A binder for this site on the UPF0311 protein RHODOSMS8_03775, from Alphaproteobacteria, faces a mixed chemical problem: flexible, nonpolar methionines lie among glycines, exposed backbone and acidic side chains. The structures and binding effects described here all come from computation, and none has been measured.

Target sequence: MSTLETEFLFEIDAELREPNLMIGAVPEGSRMIAHVEGGTFKGPRIKGTMPASGGDWVLARADGSIKIDVRAALTTDDGHNIYTYYGGRIVMTPEQMGALGDRAAAEALDPSTYYFRTNPLFEAAMDGPYAWLNHVVAVGIGRLTAKGVAYKVYALK

Starting 94-residue minibinder, the initial baseline: MNRKEKVRAALNLPPEELIAYIERFLRRVRAGEEEDLSQEEIFFRVVGLISQAQQVKEDPDLSPEVKRELSYLIEELEKALMQLARENQQRAAQ

Structure prediction before any mutation:
């Protein structure tokens, strides 16, 4: 068997603060910090909101790829806080890259034409109803939105 | 053709035309003539141009002179990123 089995966990719509913080050209590439301002997530086993806590320490690298480096929180509708963190990659053409600074134009890009993948991990309180997340390795399939980013997140089985 | 469409078209240029485009773009940005573009739009266009210039520079058939010009322009684009970061910091402090 050469395929992965997955379970859909949730879709998340993250709202990113405007403006992003530009660091500029650094030895590793071009750095920007995209802070989370809010958001929602919903799935069969868990749903809630994103507090305005965390962000993505974005790096555009010399080969044109974007390195994702996120630390963020989720707050469930029943009041539990969950830490999530992940890396990832965005790979797109230079033309697509030029559109990213206009979030409406970025949202208009066809997600099937760029690569946007992440590897979320979670920490949830051991005595709470979401402790099963502590044992999950997930993948995220991302797309650009007018408010920031969205992911469909799947657990590896 | 609006400014966004003009930028998209330019990103598919041959090396010599890419050089001319980058030179014109940098001149306009430094002169404050890109008033229709937000700081983030300028940032990502600069990042896209760096990426394209780096990719084109790897062509083994490229003349050494064109390769040196692309290397120089990459440095100038990086300076533009640093200037944008200073301006962004001023706006974030307001």
């Amino acid at each position: 068997m050469s395929t992965l089995e997955t379970e859909f966990l949730f879709e998340i719509d993250a709202e990113l603060r405007e403006p992003n913080l530009m660091i500029g050209a650094v030895p590793e590439g071009s750095r920007m910090i995209a802070h989370v301002e809010g958001g929602t997530f919903k799935g069969p086993r868990i749903k809630g909101t994103m507090p305005a806590s965390g962000g993505d320490w974005v790096l555009a690298r010399a080969d044109g790829s974007i390195k994702i480096d996120v630390r963020a929180a989720l707050t469930t509708d029943d009041g539990h806080n969950i830490y999530t963190y992940y890396g990832g990659r965005i790979v797109m053409t230079p033309e697509q890259m030029g559109a990213l600074g206009d979030r409406a134009a970025a949202e208009a890009l066809d997600p099937s034409t760029y690569y946007f993948r992440t590897n979320p991990l979670f920490e949830a309180a051991m005595d709470g109803p979401y402790a099963w997340l502590n044992h999950v390795v997930a993948v995220g399939i991302g797309r650009l939105t007018a408010k920031g980013v969205a992911y469909k997140v799947y657990a590896l089985k | 053709m609006n400014r966004k469409e003009k930028v998209r078209a330019a990103l598919n240029l041959p090396p010599e035309e890419l050089i001319a485009y980058i030179e014109r773009f940098l001149r306009r940005v430094r002169a404050g003539e890109e008033e229709d573009l937000s700081q983030e739009e300028i940032f990502f266009r600069v990042v896209g141009l760096i990426s394209q210039a780096q990719q084109v520079k790897e062509d083994p058939d490229l003349s050494p002179e064109v390769k040196r010009e692309l290397s120089y322009l990459i440095e100038e684009l990086e300076k533009a990123l640093m200037q944008l970061a200073r301006e962004n910091q001023q706006r974030a402090a307001q």

The first swap, R45->H in binder helix 3, replaces an arginine lying against target G98. The variant is expected to be a stronger binder and becomes the baseline. Histidine only grazes G98, but binder F44 now reaches that glycine, so the shorter side chain may let its neighbour settle closer.

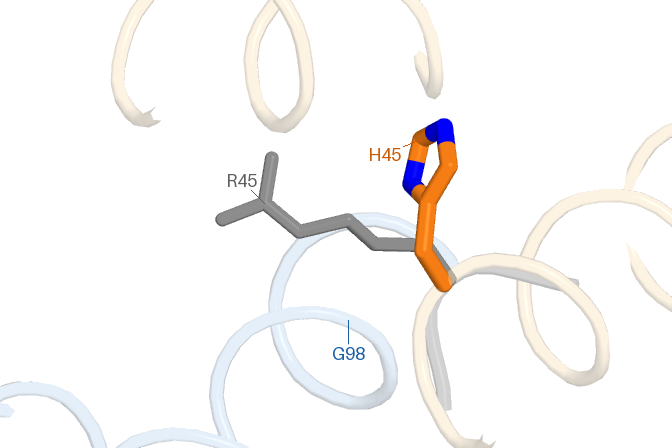
R45->H beside target G98, with the old side chain gray, the new one orange and the target blue. In every panel, a dashed line is a polar contact in that particular model; only those that persist from model to model count as bonds in the text.

In helix 4, A85->F enlarges an alanine that touches target M22 and I23. A weaker binder is expected, and alanine stays. The ring meets target M22 and G24, while binder L84 loses M22 and binder N88 loses its hydrogen bonds to the target backbone. The bulk probably pries this region apart.

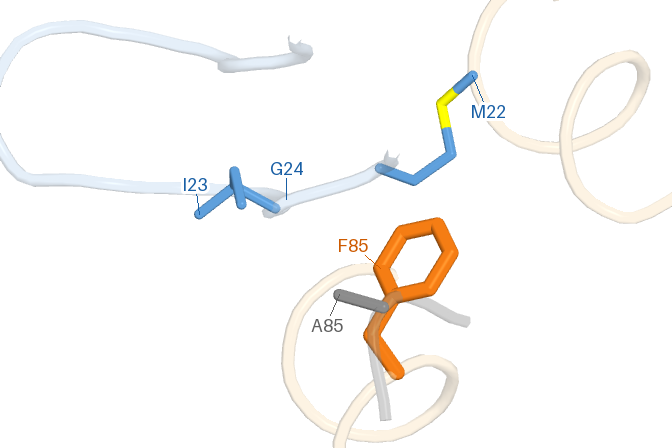
A85->F with target M22, I23 and G24.

M82->N changes a helix 4 residue resting on target A25, and R91->Y a helix 5 residue with no lasting contact. The pair is expected to give a stronger binder, and both enter the baseline. N82 hydrogen-bonds to the A25 backbone, while Y91 lies along target R17, P19, N20 and L21 and hydrogen-bonds to target H35. Either swap could supply the gain.

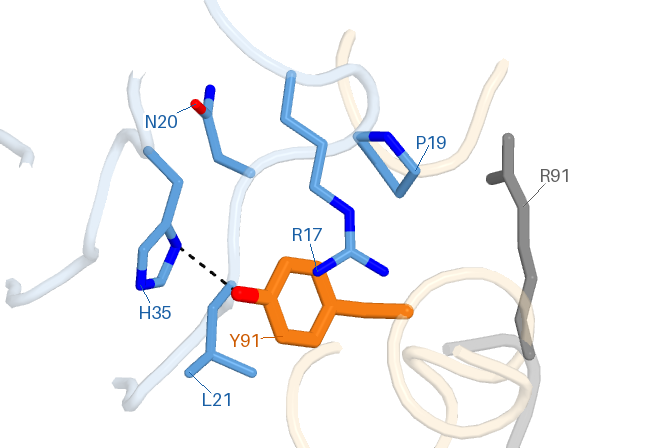
R91->Y near target R17, P19, N20, L21 and H35, with the old binder superposed on the new pose.

Q55->M replaces a helix 3 glutamine that skims target D63, G64 and P94. Expected binding is about the same, so the baseline stands. Methionine settles against P94, apparently too modest a contact to matter.

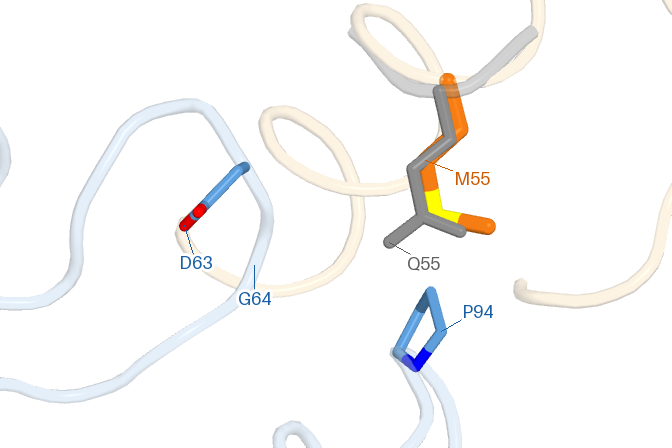
Q55->M with target D63, G64 and P94.

In helix 5, Q90->W alters a residue touching target P19. This variant is expected to be a comparable binder and is not kept. Tryptophan spreads over target R17, P19, N20, L21 and H35, with hydrogen bonds to R17 and P19. These added contacts leave the flat result unexplained.

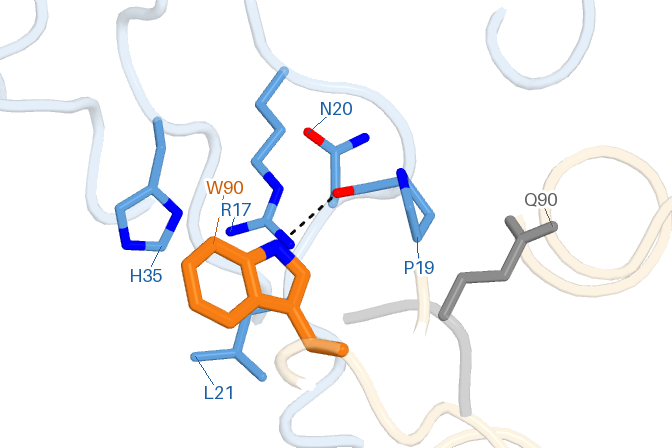
Q90->W near target R17, P19, N20, L21 and H35, with the old binder superposed on the new pose.

H45->Q and N82->I replace the histidine grazing target G98 and the asparagine bonded to target A25. The result is expected to be a weaker binder, and both are dropped. Q45 touches G98 while binder F44 loses it, and I82 meets A25 without a hydrogen bond. Either loss could contribute, despite a new salt bridge between binder K4 and target D102.

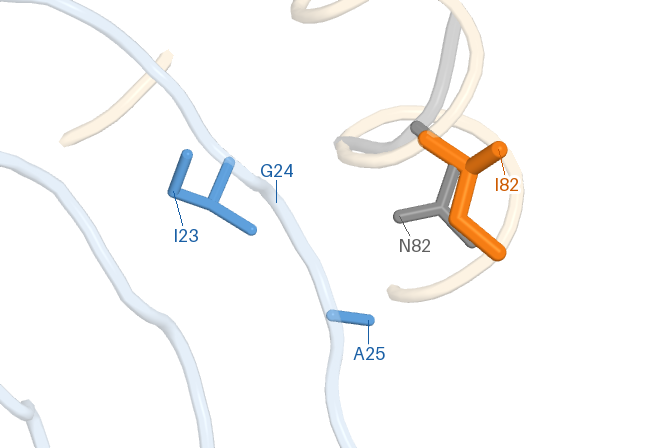
N82->I with target I23, G24 and A25.

E40->D and S51->M both fall in helix 3. The glutamate touches target P19, M22 and G101 and hydrogen-bonds to target N20, while the serine scarcely reaches target G64 and P94. A stronger binder is expected, and this variant becomes the baseline. D40 keeps the N20 bonds, although it sits near the like charge of target E18. M51 fits against target G64, P94 and M97, and binder F44 also gains M97. Added nonpolar burial is a plausible cause, but the swaps are not tested separately.

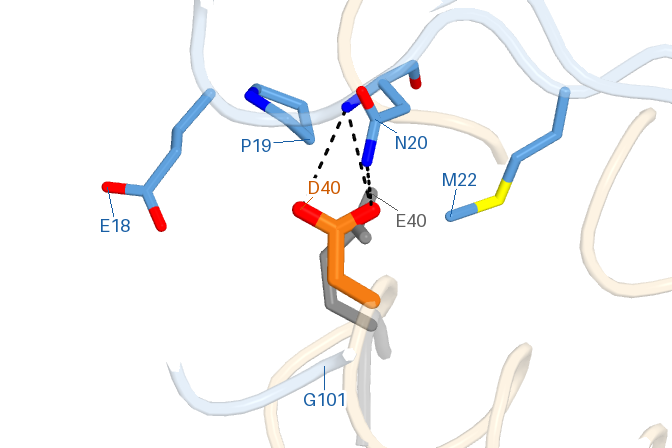
E40->D with target E18, P19, N20, M22 and G101.

Q54->F changes a helix 3 residue at the fringe of target A62, and L81->P a helix 4 leucine covering target G24, A25 and S30. The variant is expected to be a much weaker binder and is discarded. F54 remains marginal, P81 loses A25, and binder D40 loses its bond to the target N20 backbone. Proline lacks an amide hydrogen and may distort the helix, though its share of the loss is uncertain.

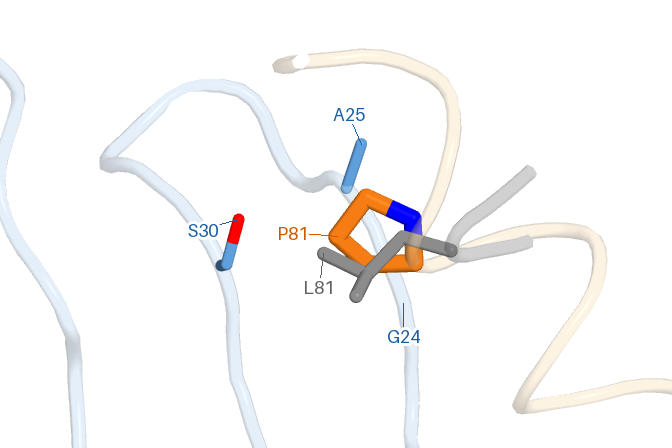
L81->P with target G24, A25 and S30.

D40->W replaces the aspartate bonded to target N20, alongside Q54->W at the edge of target A62. Together they are expected to make a weaker binder, leaving the baseline unchanged. W54 reaches A62, and W40 contacts target N20, L21, M22 and M32 without hydrogen bonding. Binder N88 also loses its bond to M22, suggesting that the extra surface does not repay the lost polar contacts.

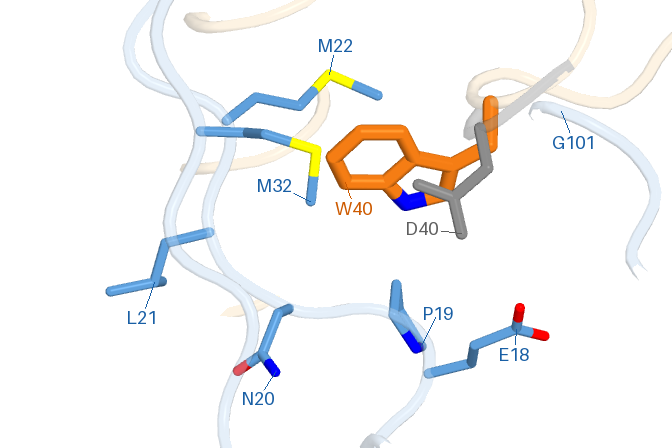
D40->W with target residues including N20, L21, M22 and M32.

In helix 1, E5->D alters a residue with no steady partner, and L11->V one touching target P94 and E95. Little change in binding is expected, and neither is retained. D5 stays off the target and valine keeps both contacts, which may explain the tolerance.

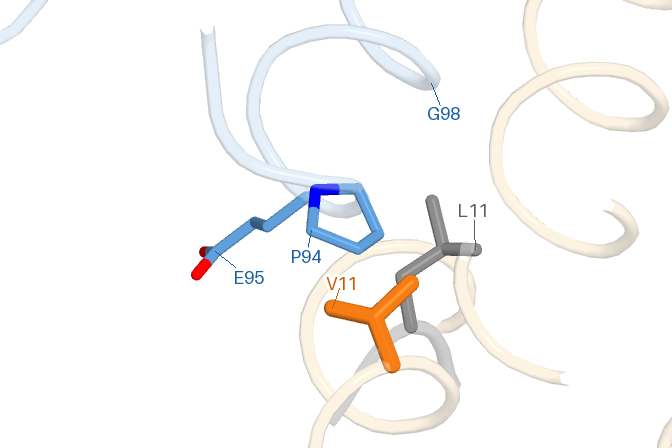
L11->V with target P94, E95 and G98.

K4->R changes a helix 1 lysine that brushes target D102, and Y91->E a tyrosine that in this baseline touches only target L21. The variant is expected to be neither a stronger nor a weaker binder and is set aside. R4 remains peripheral and E91 has no stable contact, so the tyrosine appears dispensable here.

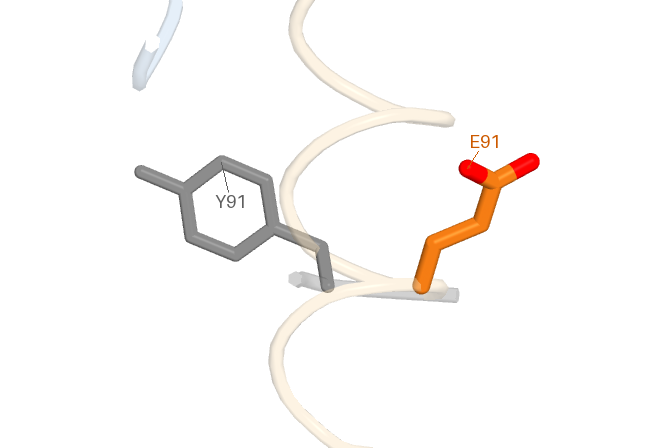
Y91->E, with the old binder superposed on the new pose and no target residue near enough to draw.

Q54->E and Q90->M replace glutamines that lightly meet the target, the former at A62 and the latter at R17 and P19. An equivalent binder is expected, and the baseline holds. E54 still only skims A62 and M90 finds no steady partner, consistent with both lying at the rim.

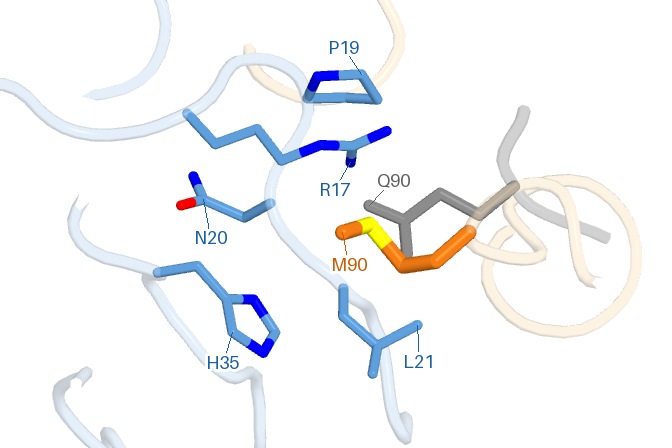
Q90->M with target R17, P19, N20, L21 and H35.

F44->L replaces the helix 3 ring seated among target M32, M97, G98, L100 and G101. This is expected to be a weaker binder, so phenylalanine stays. Leucine keeps M32, L100 and G101 but misses M97 and G98. Nonpolar character alone seems insufficient without the ring's size and shape.

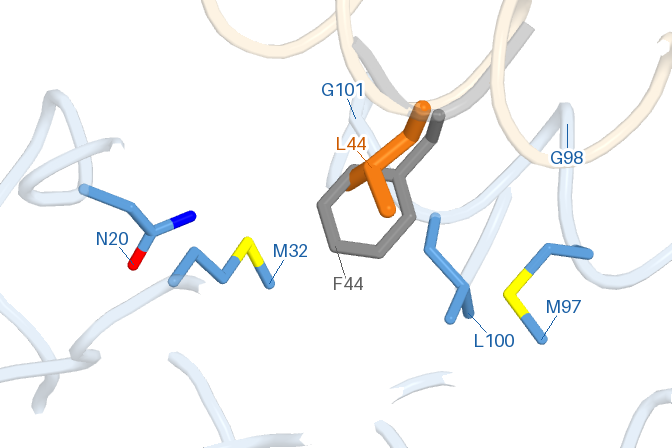
F44->L with target N20, M32, M97, G98, L100 and G101.

A85->S adds a hydroxyl to the alanine against target M22 and I23. Expected binding is essentially unchanged, and the swap is not adopted. Serine hydrogen-bonds to the backbone of both residues, but binder L81 and N82 lose some packing. That loss, or the cost of desolvating the hydroxyl, may cancel the gain.

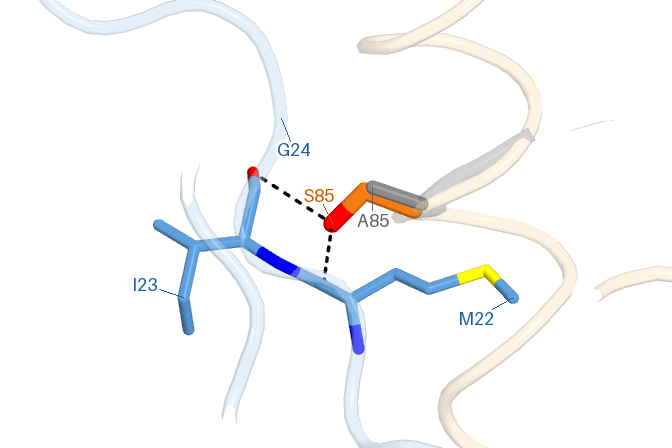
A85->S with target M22, I23 and G24.

F43->L changes a helix 3 ring lying on target M22 and M32, while N88->R changes a loop asparagine bonded to the backbone of target N20 and M22. A far weaker binder is expected, and neither is kept. L43 loses M32, and R88 touches target P19 and keeps the N20 bond but leaves M22. Binder D40 also loses its N20 bonds, so the damage probably extends beyond the swapped residues.

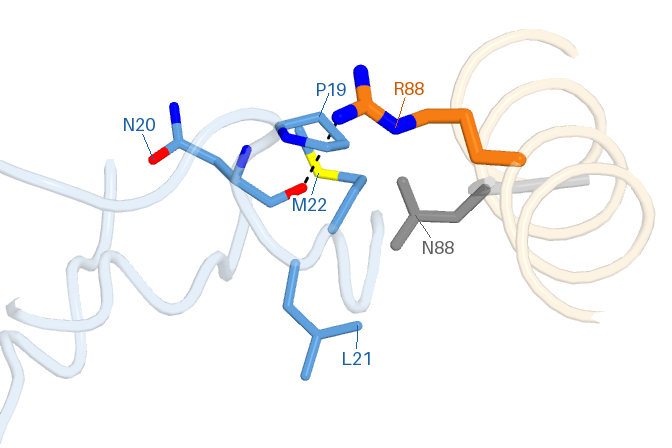
N88->R with target P19, N20, L21 and M22.

F44->T and V47->Q replace the ring between target M32 and G101 and a helix 3 valine touching target M97. The variant is expected to be a weaker binder and is dropped. T44 hydrogen-bonds to the backbone of target G98 and G101, and Q47 bonds to target S30. These gains apparently fail to offset the departure of position 44 from M32 and M97 and the lost packing of binder L81.

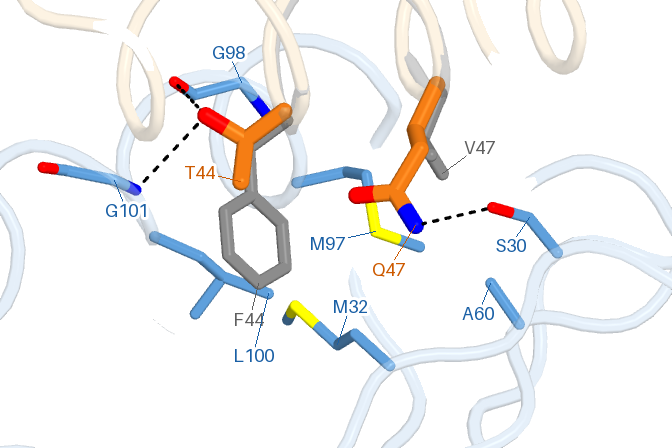
F44->T and V47->Q with target residues including S30, M32, M97, G98 and G101.

F44->Q replaces the same ring, and N88->Y the asparagine bonded to target N20 and M22. The combination is expected to be a much weaker binder and is rejected. Q44 bonds to the target M97 backbone but leaves target M32, Y88 touches M22 without hydrogen bonds, and binder D40 loses part of its hold on N20. Disturbing nonpolar and polar contacts together may explain the size of the drop.

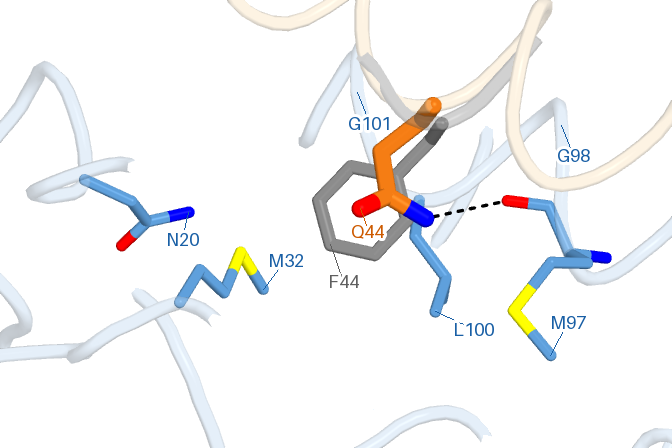
F44->Q with target N20, M32, M97, G98, L100 and G101.

N12->D alters a helix 1 asparagine that hydrogen-bonds to target E95. A similar binder is expected, and asparagine remains. Aspartate makes no steady contact, perhaps through charge repulsion, which suggests that the original bond contributes little.

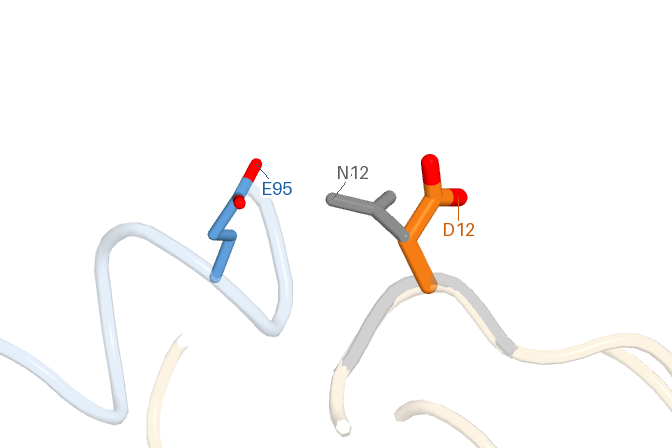
N12->D with target E95.

The best design overall carries E40->D, R45->H, S51->M, M82->N and R91->Y. It is expected to be a far stronger binder than the starting design, and its interface is predicted with confidence.

Final sequence: MNRKEKVRAALNLPPEELIAYIERFLRRVRAGEEEDLSQDEIFFHVVGLIMQAQQVKEDPDLSPEVKRELSYLIEELEKALNQLARENQQYAAQ

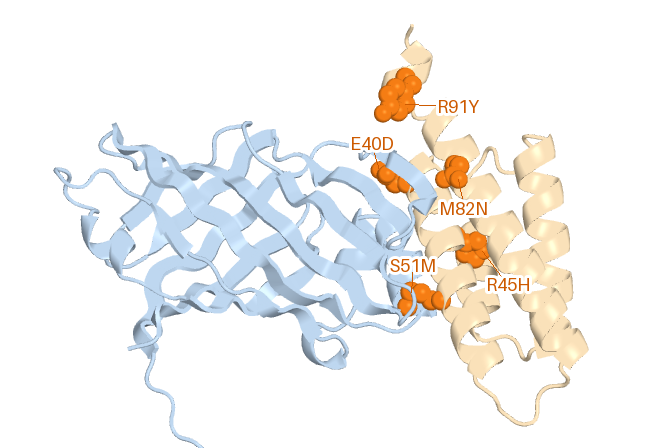
The final complex, with the target pale blue, the binder pale orange and side chains that differ from the start as orange spheres.

The predictions favor a nonpolar face on binder helix 3, where F43, F44, V47 and M51 cover target M22, M32 and M97. The case for phenylalanine at 44 is the clearest, since it rests on a single swap, as does the preference for histidine over arginine at 45. Around this face they favor short polar side chains, with binder D40, N82 and N88 hydrogen-bonding to the target backbone at N20, M22 and A25, although these positions are tested only in pairs. Helix 4 is best served by keeping leucine at 81 and a small residue at 85.

The changes to avoid are a smaller or polar residue at binder position 44, a large ring at 85 and, on paired evidence, proline at 81 or bulky replacements at 40 and 88. Contacts gained or lost at binder positions 12, 55 and 90 have little effect on predicted binding.